# Fitting a Nanobody to a Helix-Turn-Helix Protein

A tyrosine, with a broad ring for packing and a hydroxyl for hydrogen bonding, stood where a loop met a helix in the target, a helix-turn-helix protein from Paraburkholderia megapolitana. The binder was a 126-residue nanobody (VHH). All structures and outcomes described here were computed, and none was measured.

Target sequence: MSYQELISKALKGRSVNSVAKILGIPQPSLDRYVKGTQIPNYDVAFRMAEEAGVPPGEAFKMLADEAKRRKEEGQKPSFSRCSK

Starting nanobody: QVQLVESGGGLVQAGGSLRLSCAVSGRTFSINAVGWFRQAPGKEREFVAGIRWGRGTTYVADSAKGRFTISRDNAKNSVYLQMDSLKPEDTALYYCAALTLVLRPRTGEYDIDAYWGQGTQVTVSS

In silico complex, binder last:
Amino acid sequence: MSYQELISKALKGRSVNSVAKILGIPQPSLDRYVKGTQIPNYDVAFRMAEEAGVPPGEAFKMLADEAKRRKEEGQKPSFSRCSK
Amino acid sequence: QVQLVESGGGLVQAGGSLRLSCAVSGRTFSINAVGWFRQAPGKEREFVAGIRWGRGTTYVADSAKGRFTISRDNAKNSVYLQMDSLKPEDTALYYCAALTLVLRPRTGEYDIDAYWGQGTQVTVSS
Repeated sequence: MSYQELISKALKGRSVNSVAKILGIPQPSLDRYVKGTQIPNYDVAFRMAEEAGVPPGEAFKMLADEAKRRKEEGQKPSFSRCSK
Repeated sequence: QVQLVESGGGLVQAGGSLRLSCAVSGRTFSINAVGWFRQAPGKEREFVAGIRWGRGTTYVADSAKGRFTISRDNAKNSVYLQMDSLKPEDTALYYCAALTLVLRPRTGEYDIDAYWGQGTQVTVSS
């Protein structure tokens, strides 16, 4: 399961405002999670997983994989950005 | 930065018990959760058990329910996996992993990171 799939399942087509209240987090925080500009911490991710009906172990693995992916993205060779 | 060191693996007969330890050091105040994973040859790494650092809530995979117990000792910054009623199919390399919140100094935002131990081998003979 991907990070985006977890987010979609947790939202269930509802507004970010309403889901943020259910999760007990600020709406701006959930906006960032939906946009993917920030990964939620483990407590929030587990509450998202519960809302999505996703097993907690899958959420742990998804967060670990996503965190690793973002580190690798930030460490890509400098050639891709070019010294322009 | 968080370092994880597993210990307590070994060879045990089916039906036996082992207790794995995960010693966590470094920026331990940032830990949100610790989990145990395992990987057998030719198989994907699978979740075994996890514990939320703050609240202490535990989760155990269906394959280990009733047999494995995860716990922690905050004073020692350690997490334990008690494995009872071991079966040959429990044979694997067992890893602990930590999920942390990391403050990004340049932006002031928190991001989550994962740290992995090197693993400890558990072998269950029939």

Residues were numbered sequentially along each chain, without an antibody numbering scheme. Each variant was built on and compared with the template, the best design up to that point. Mutations always refer to the nanobody, whose starting form had no reliably modelled position on the target.

## 1. A114->W

A114->W replaced a small CDR3 side chain, which had no known contacts, with a bulky ring. Judged against the template, it conferred diminished predicted binding. The complex remained uncertain, so no particular clash could be blamed.

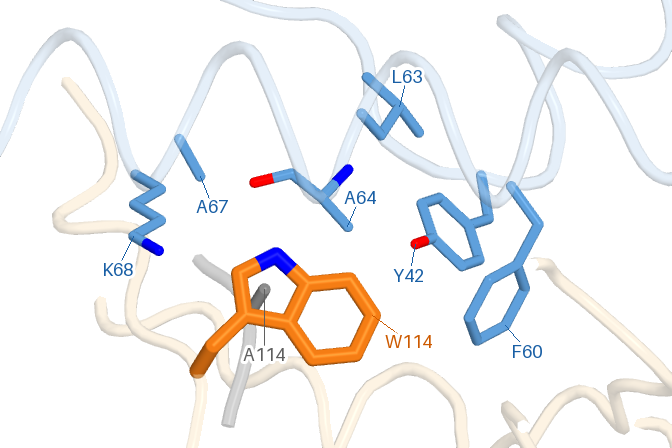
A114->W is shown near target F60, A64 and K68, with the old side chain gray, the new one orange and target residues blue. Dashes in these pictures mark polar contacts in a single prediction; the text counts only contacts that most of the models share.

## 2. G35->S + Y59->T + L99->P + Y115->E

These mutations changed G35 in CDR1, Y59 in CDR2, and L99 and Y115 in CDR3, none with an assigned partner. The variant was predicted to be less able to bind. No dependable complex emerged. Proline may have constrained CDR3 unfavorably, but its effect was not isolated.

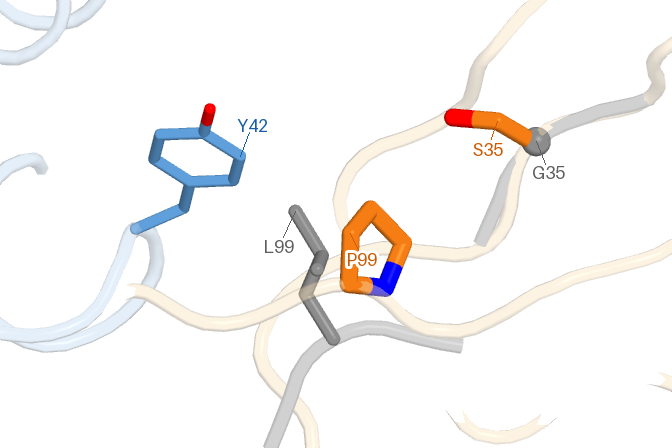
L99->P and G35->S are shown with target Y42, the old binder overlaid on the new pose.

## 3. N32->G + V34->I + L99->V + D113->R

In CDR1, N32 lost its side chain and V34 grew; in CDR3, L99 shortened and D113 reversed its charge. Their original contacts were unknown. The predicted grip on the target loosened, and the model offered no trustworthy interface to explain why.

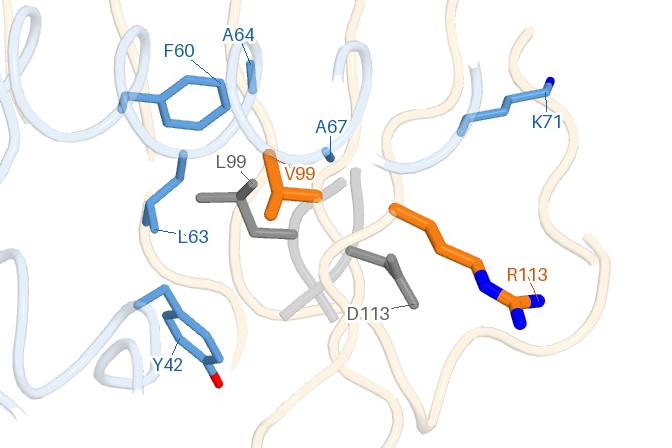
L99->V and D113->R are shown near target F60, L63, A64 and K71.

## 4. Y59->D + L99->A + I112->M + D113->K

This variant made CDR2 position 59 acidic and, in CDR3, trimmed L99, unbranched I112 and made position 113 basic. None had established contacts. Together the mutations conferred diminished predicted binding. Placement remained unresolved, leaving no way to divide the blame.

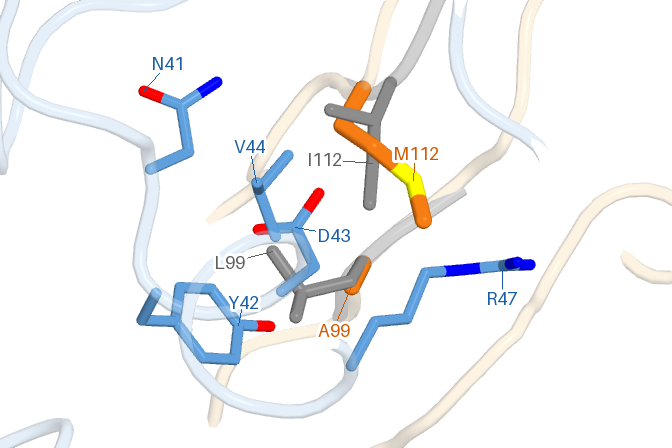
I112->M and L99->A are shown near target N41, Y42 and D43, the old binder overlaid on the new pose.

## 5. R52->N

R52->N exchanged a long, positive CDR2 side chain, with no defined partner, for a short neutral amide. The variant was expected to be about as able to bind as the template. N52 lay against target D43 and hydrogen-bonded to it, as an amide readily can with a carboxylate. The contact brought no evident advantage, and the mutation was not kept.

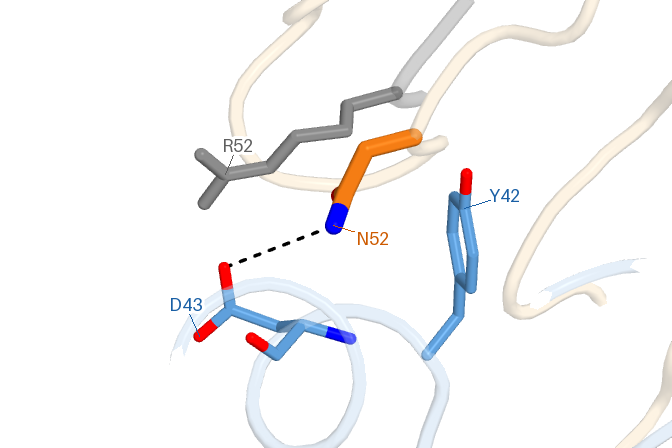
R52->N is shown beside target Y42 and D43.

## 6. G35->R + R52->Y + Y59->L + Y110->A

Arginine entered CDR1 at 35, CDR2 gained a ring at 52 and lost one at 59, and CDR3 lost the ring of Y110. The old residues had no reliable contacts. The modelled grip loosened. With no settled complex, the cause stayed unclear.

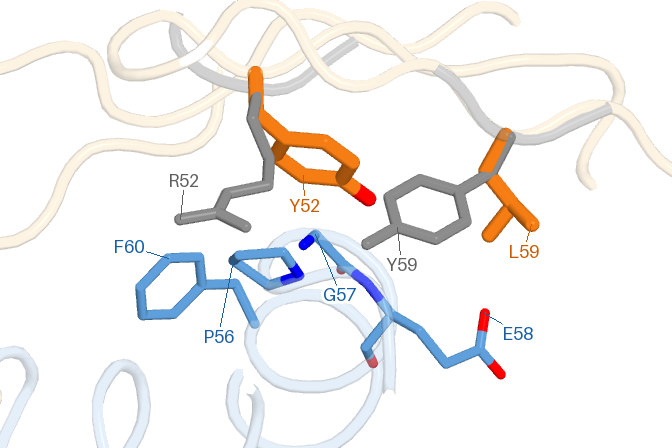
R52->Y and Y59->L are shown near target P56, G57 and F60, the old binder overlaid on the new pose.

## 7. N32->Y

N32->Y put an aromatic ring in place of a small CDR1 amide whose partners were unknown. It conferred diminished predicted binding. The nanobody still found no convincing position, so contacts could not explain the loss.

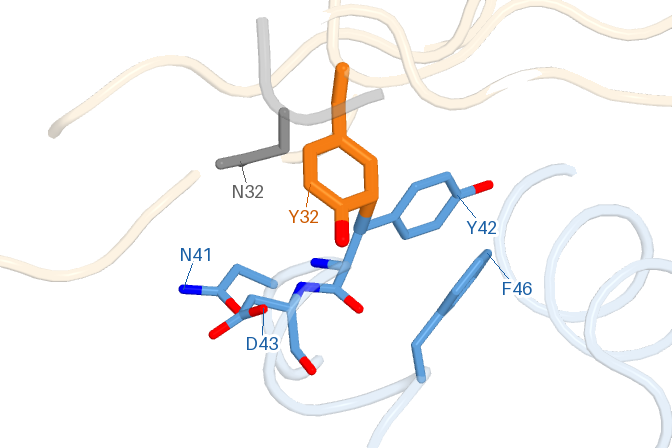
N32->Y is shown near target Y42, D43 and F46.

## 8. A114->E

A114->E added a negative charge at a CDR3 position still without assigned contacts. The variant was predicted to be less able to bind, and its placement was again uncertain. Since tryptophan had also fared worse, this position may have suited a small side chain.

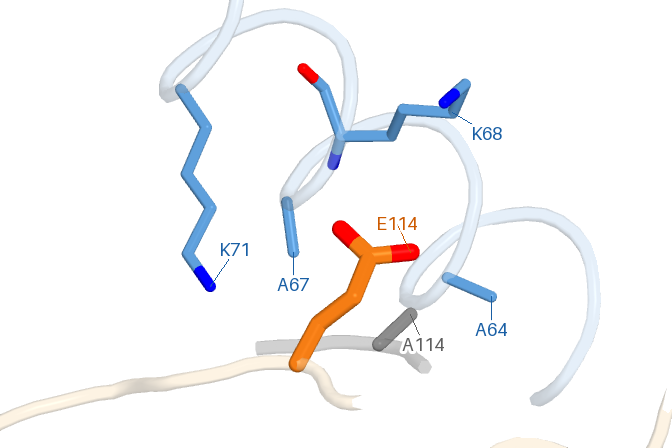
A114->E is shown near target A64, K68 and K71.

## 9. I112->V

I112->V removed one carbon from a branched CDR3 side chain that had no defined contacts. The predicted grip tightened. A credible complex appeared, with V112 resting against I39 in the target's loop. Valine probably preserved hydrophobic character while fitting more easily beside that loop. This variant became the template.

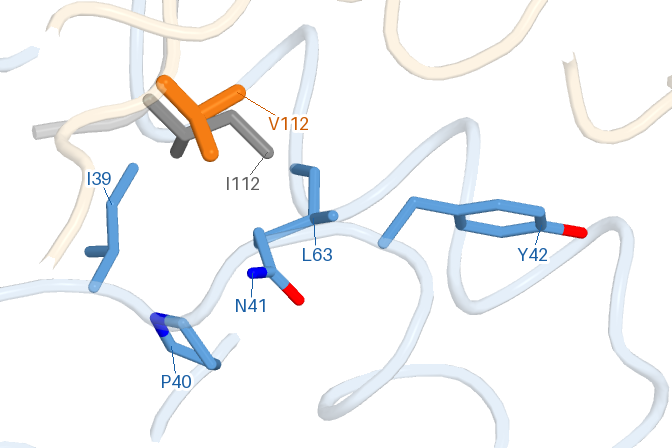
I112->V is shown with target I39, P40, N41, Y42 and L63.

## 10. R52->I + Y59->M + A97->N + L99->N

In CDR2, R52 had touched target Y42 and formed a salt bridge with D43, while Y59 lay against target F46 and P56. In CDR3, A97 met target F60, and L99 nestled among target Y42, F60, L63 and A64.

The combined mutations conferred diminished predicted binding, and the complex became uncertain. Placing polar amides against a hydrophobic patch was a plausible cause, though the CDR2 changes could also have contributed.

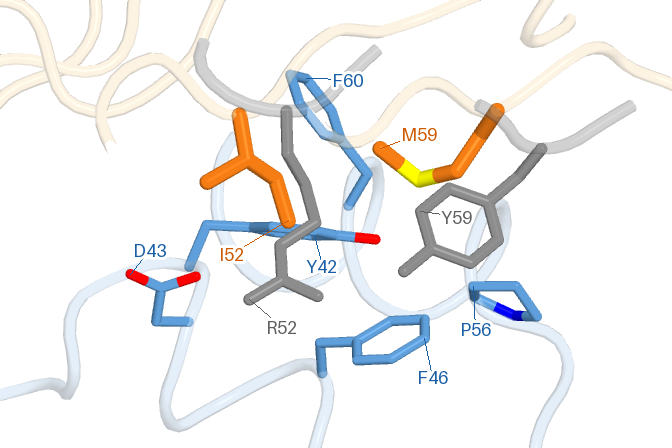
Y59->M and R52->I are shown near target Y42, D43, F46 and P56.

## 11. N32->I + R52->S + L99->F + Y110->F

N32 of CDR1 had hydrogen-bonded to target D43 and the backbone of target Y42, next to the R52 salt bridge. L99 occupied the hydrophobic patch, and the backbone of Y110 bonded to target Q38.

The variant was predicted to be far less able to bind, and no reliable pose survived. Isoleucine could not supply side-chain hydrogen bonds, serine could not form a salt bridge, and phenylalanine may have crowded the patch. These effects could not be separated.

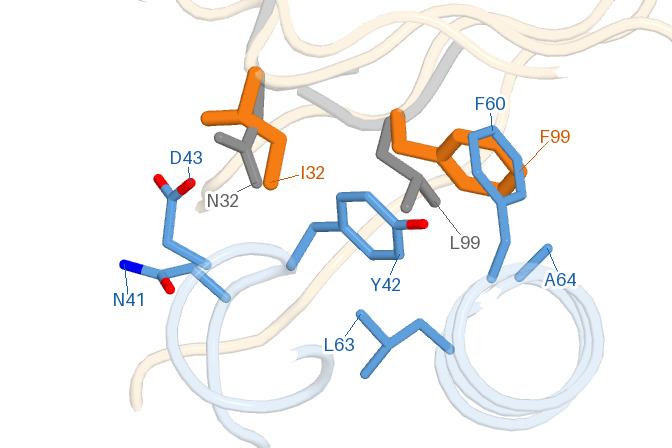
L99->F and N32->I are shown near target Y42, D43 and F60, the variant overlaid on the earlier pose.

## 12. Y59->W + R104->K + E109->L + V112->D

Y59 had contacted target F46 and P56. In CDR3, R104 lacked a steady partner, E109 paired with target R32 and touched Q38, and V112 met target I39.

The computed grip loosened, and the complex lost definition. Removing the charge opposite target R32 and adding one beside hydrophobic I39 were both likely costs, although neither was tested alone.

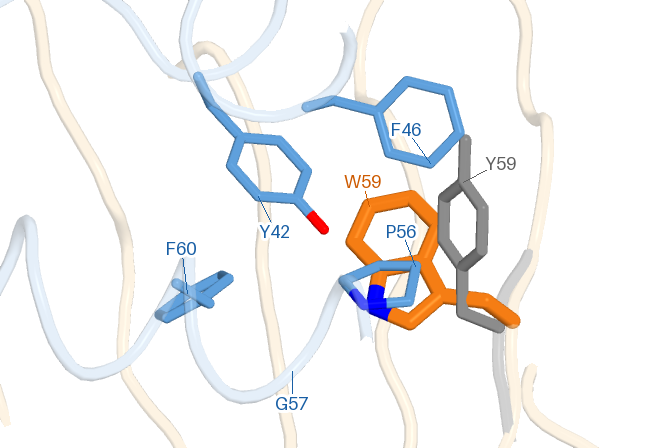
Y59->W is shown near target Y42, F46 and P56, the variant overlaid on the earlier pose.

## 13. P105->R

P105->R replaced a rigid CDR3 residue that made no persistent target contact. It conferred improved predicted binding. R105 had no steady partner either, but the nanobody's D111 now leaned against target Q38 and I39. The benefit may have been indirect, with the loss of proline letting CDR3 settle differently. The mutation joined I112->V in the template.

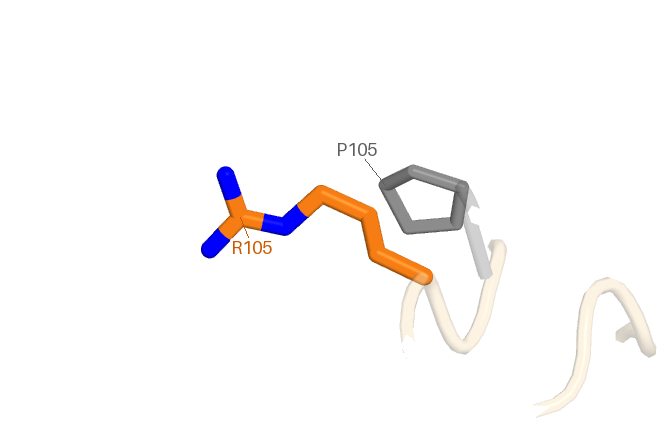
P105->R is shown with no target residue close enough to be drawn.

## 14. Y59->R

Y59->R put a flexible, charged chain in place of the CDR2 ring that lay against target Y42, F46 and P56. The variant was expected to be far less able to bind.

Of those partners, R59 kept only F46. The nanobody's R52 gained packing against target D43, but N32 lost its hydrogen bond to D43, A33 left target F60, and D111 left target Q38. The tyrosine ring had probably steadied the wider interface by covering this nonpolar surface.

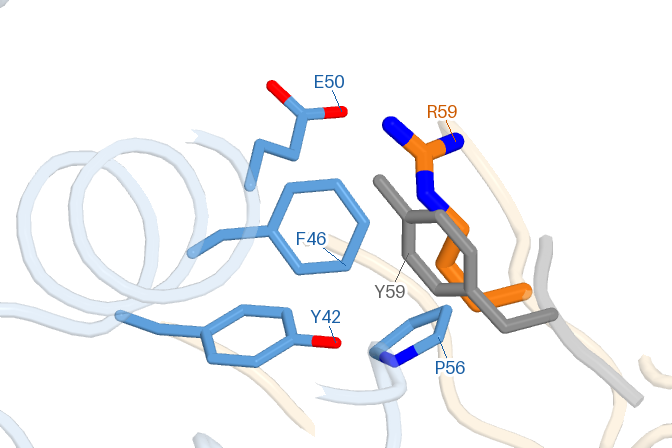
Y59->R is shown near target Y42, F46, E50 and P56.

## 15. A33->P + R52->Q + L101->N + D111->E

A33 of CDR1 had touched target Y42 and F60, while R52 of CDR2 met target Y42 and F46 and paired with D43. In CDR3, L101 rested on target N41, and D111 on target Q38 and I39. The predicted grip tightened greatly.

P33 packed against target F46 and F60, and Q52 had no steady contact. N101 touched target N41 and Y42 and hydrogen-bonded to the Y42 backbone. E111 kept its predecessor's contacts and added a hydrogen bond to the backbone of target I39.

Elsewhere, the nanobody's S30 backbone bonded to target Y42, and framework F47 reached target F60. N32 gave up its hydrogen bonds, L99 left target Y42, and framework R45 approached the like charge of target K68. New backbone bonds and fuller coverage of F60 probably outweighed these costs and the lost salt bridge, though no single mutation could be credited. All four entered the template.

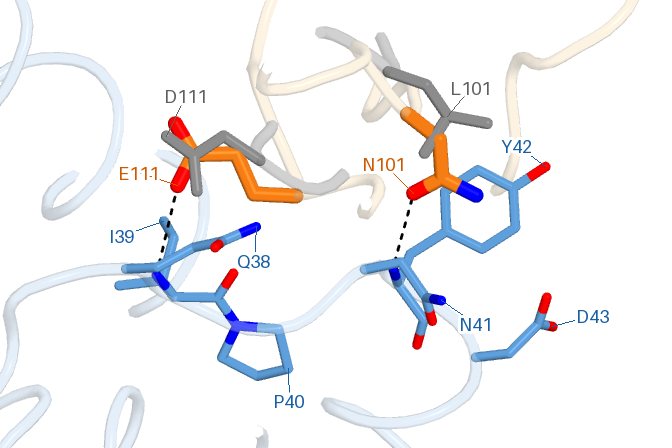
D111->E and L101->N are shown with target Q38, I39, N41 and Y42.

## 16. Y59->G + L99->F + N101->Y + R104->N

Y59 had rested on target P56, and L99 on target F46, F60, L63 and A64. N101 bonded to the backbone of target Y42, and R104 touched target Q38. The mutations conferred greatly diminished predicted binding.

The nanobody adopted a different pose. G59 only grazed target P55, F99 met target F60, K61 and A64, and N104 had no stable partner. Y101 touched target P40, N41, Y42 and F60 and bonded to the P40 backbone. The two new rings may have been too large for the earlier arrangement, while glycine removed the packing on target P56.

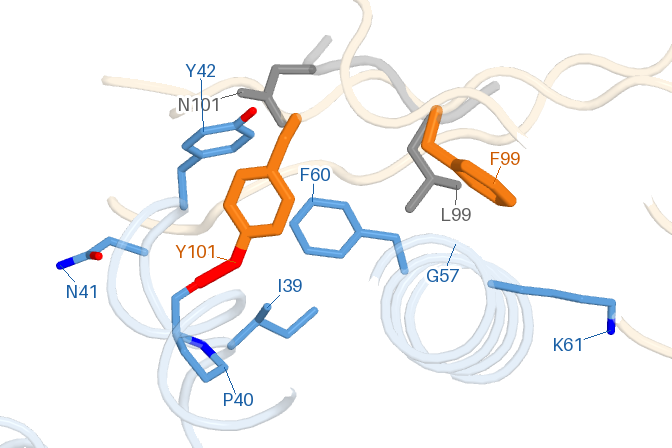
N101->Y and L99->F are shown near target P40, Y42 and F60, the old binder overlaid on the new pose.

## 17. Y59->T + L99->I + T100->G + N101->W

Y59 again started on target P56 and L99 in the hydrophobic patch. T100 of CDR3 only brushed target Y42, whose backbone bonded to N101. The variant was predicted to be far less able to bind.

The pose shifted. T59 kept target P56, I99 lost target F46, and G100 had no lasting contact. W101 packed on target P40, N41, Y42 and L63 without the hydrogen bond. The nanobody's E109 gained packing on target Q38, but R104 left that residue and S30 lost its bond to target Y42. Added bulk apparently did not repay the lost bonds, although no mutation was isolated.

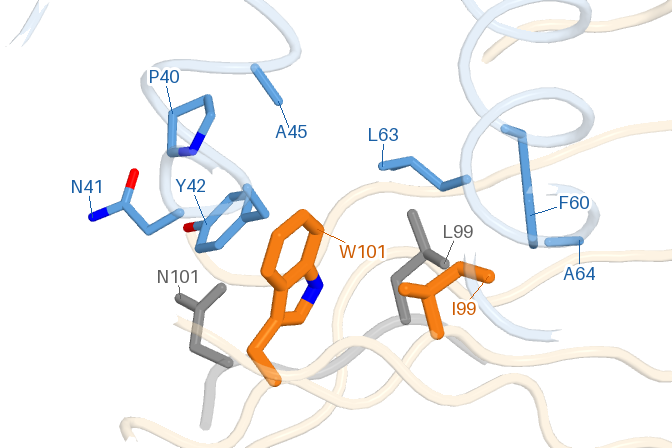
N101->W and L99->I are shown near target Y42, F60 and L63.

## 18. V112->N

V112->N introduced a polar side chain of similar size. By now V112 packed against target I39, N41, Y42 and L63 and shared a backbone-to-backbone hydrogen bond with target P40. The modelled grip loosened greatly.

N112 retained only target Y42. New contacts from the nanobody's N32, L99 and Y110 did not compensate, and S30 again lost its bond to target Y42. Together with the earlier isoleucine comparison, this suggested a niche that required both small size and a nonpolar surface.

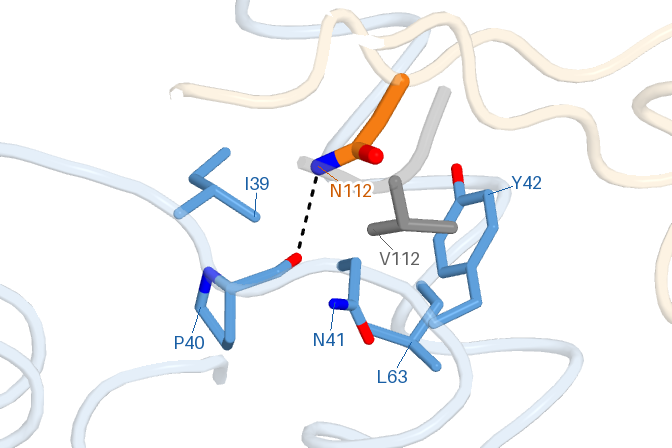
V112->N is shown with target I39, P40, Y42 and L63.

## 19. N32->M + N101->L + E109->Y + A114->Y

N32 had packed on target Y42, and N101 bonded to that residue's backbone. E109 formed a salt bridge with target R32, hydrogen bonds with S29 and Y33, and a backbone bond to Q38. A114 touched target A64 and bonded through its backbone to target K71.

The mutations conferred greatly diminished predicted binding, and no dependable complex remained. Losing the carboxylate at 109 and the amide at 101 probably dismantled polar anchors, while tyrosine at 114 may have added crowding. Their separate costs were unknown.

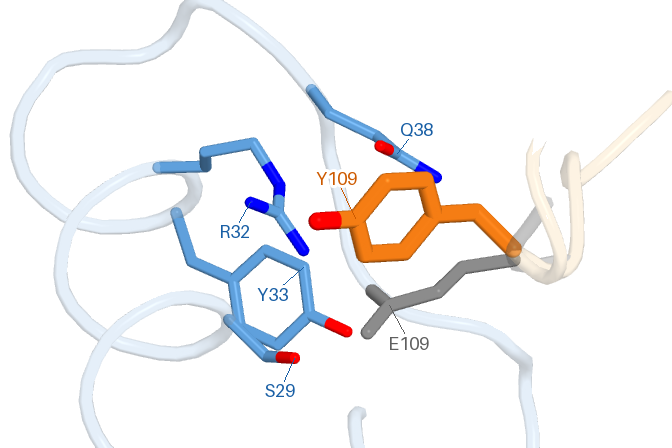
E109->Y is shown near target S29, R32, Y33 and Q38, the variant overlaid on the earlier pose.

## What the target favored

The best design was variant 15, carrying A33->P + R52->Q + L101->N + P105->R + D111->E + I112->V. It had a confidently modelled interface and was predicted to bind far better than the starting nanobody.

Final nanobody: QVQLVESGGGLVQAGGSLRLSCAVSGRTFSINPVGWFRQAPGKEREFVAGIQWGRGTTYVADSAKGRFTISRDNAKNSVYLQMDSLKPEDTALYYCAALTNVLRRRTGEYEVDAYWGQGTQVTVSS

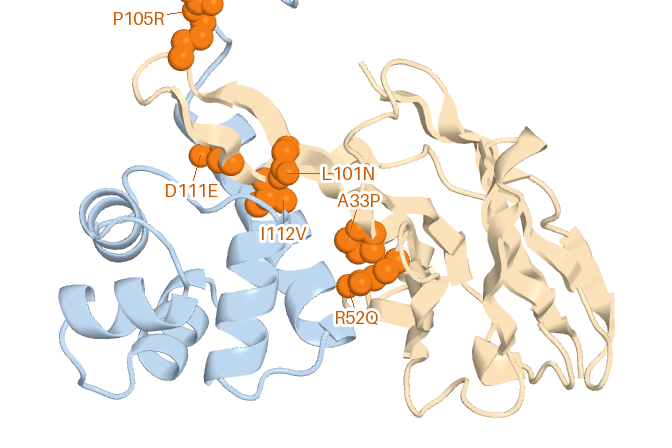
The whole final complex is shown with the target pale blue, the binder pale orange and side chains that differ from the start as orange spheres.

The predictions favored nonpolar cover for the target's helical patch around F46, F60, L63 and A64, supplied by the nanobody's P33, A97 and L99 and framework F37, F47 and W116. Every variant replacing L99 fared worse, though always with other mutations present. Single mutations gave firmer support for Y59 against target P56 and for small, hydrophobic V112 between target I39 and L63.

Along the target's Q38 to Y42 stretch, the predictions favored hydrogen bonds, made by the side chains of N101 and E111 and the backbones of Y110 and V112. Acidic residues complemented the flanking charges, with E109 facing target R32 and D113 facing target K71. A salt bridge to target D43 appeared dispensable, and the benefit of replacing P105 seemed to lie in loop shape.

The changes to avoid, according to the predictions, were a larger or polar side chain at 112, arginine at 59, and tryptophan or glutamate in place of A114. With less certainty, they also argued against bulky rings at 99 and 101 and against losing the negative charge at 109.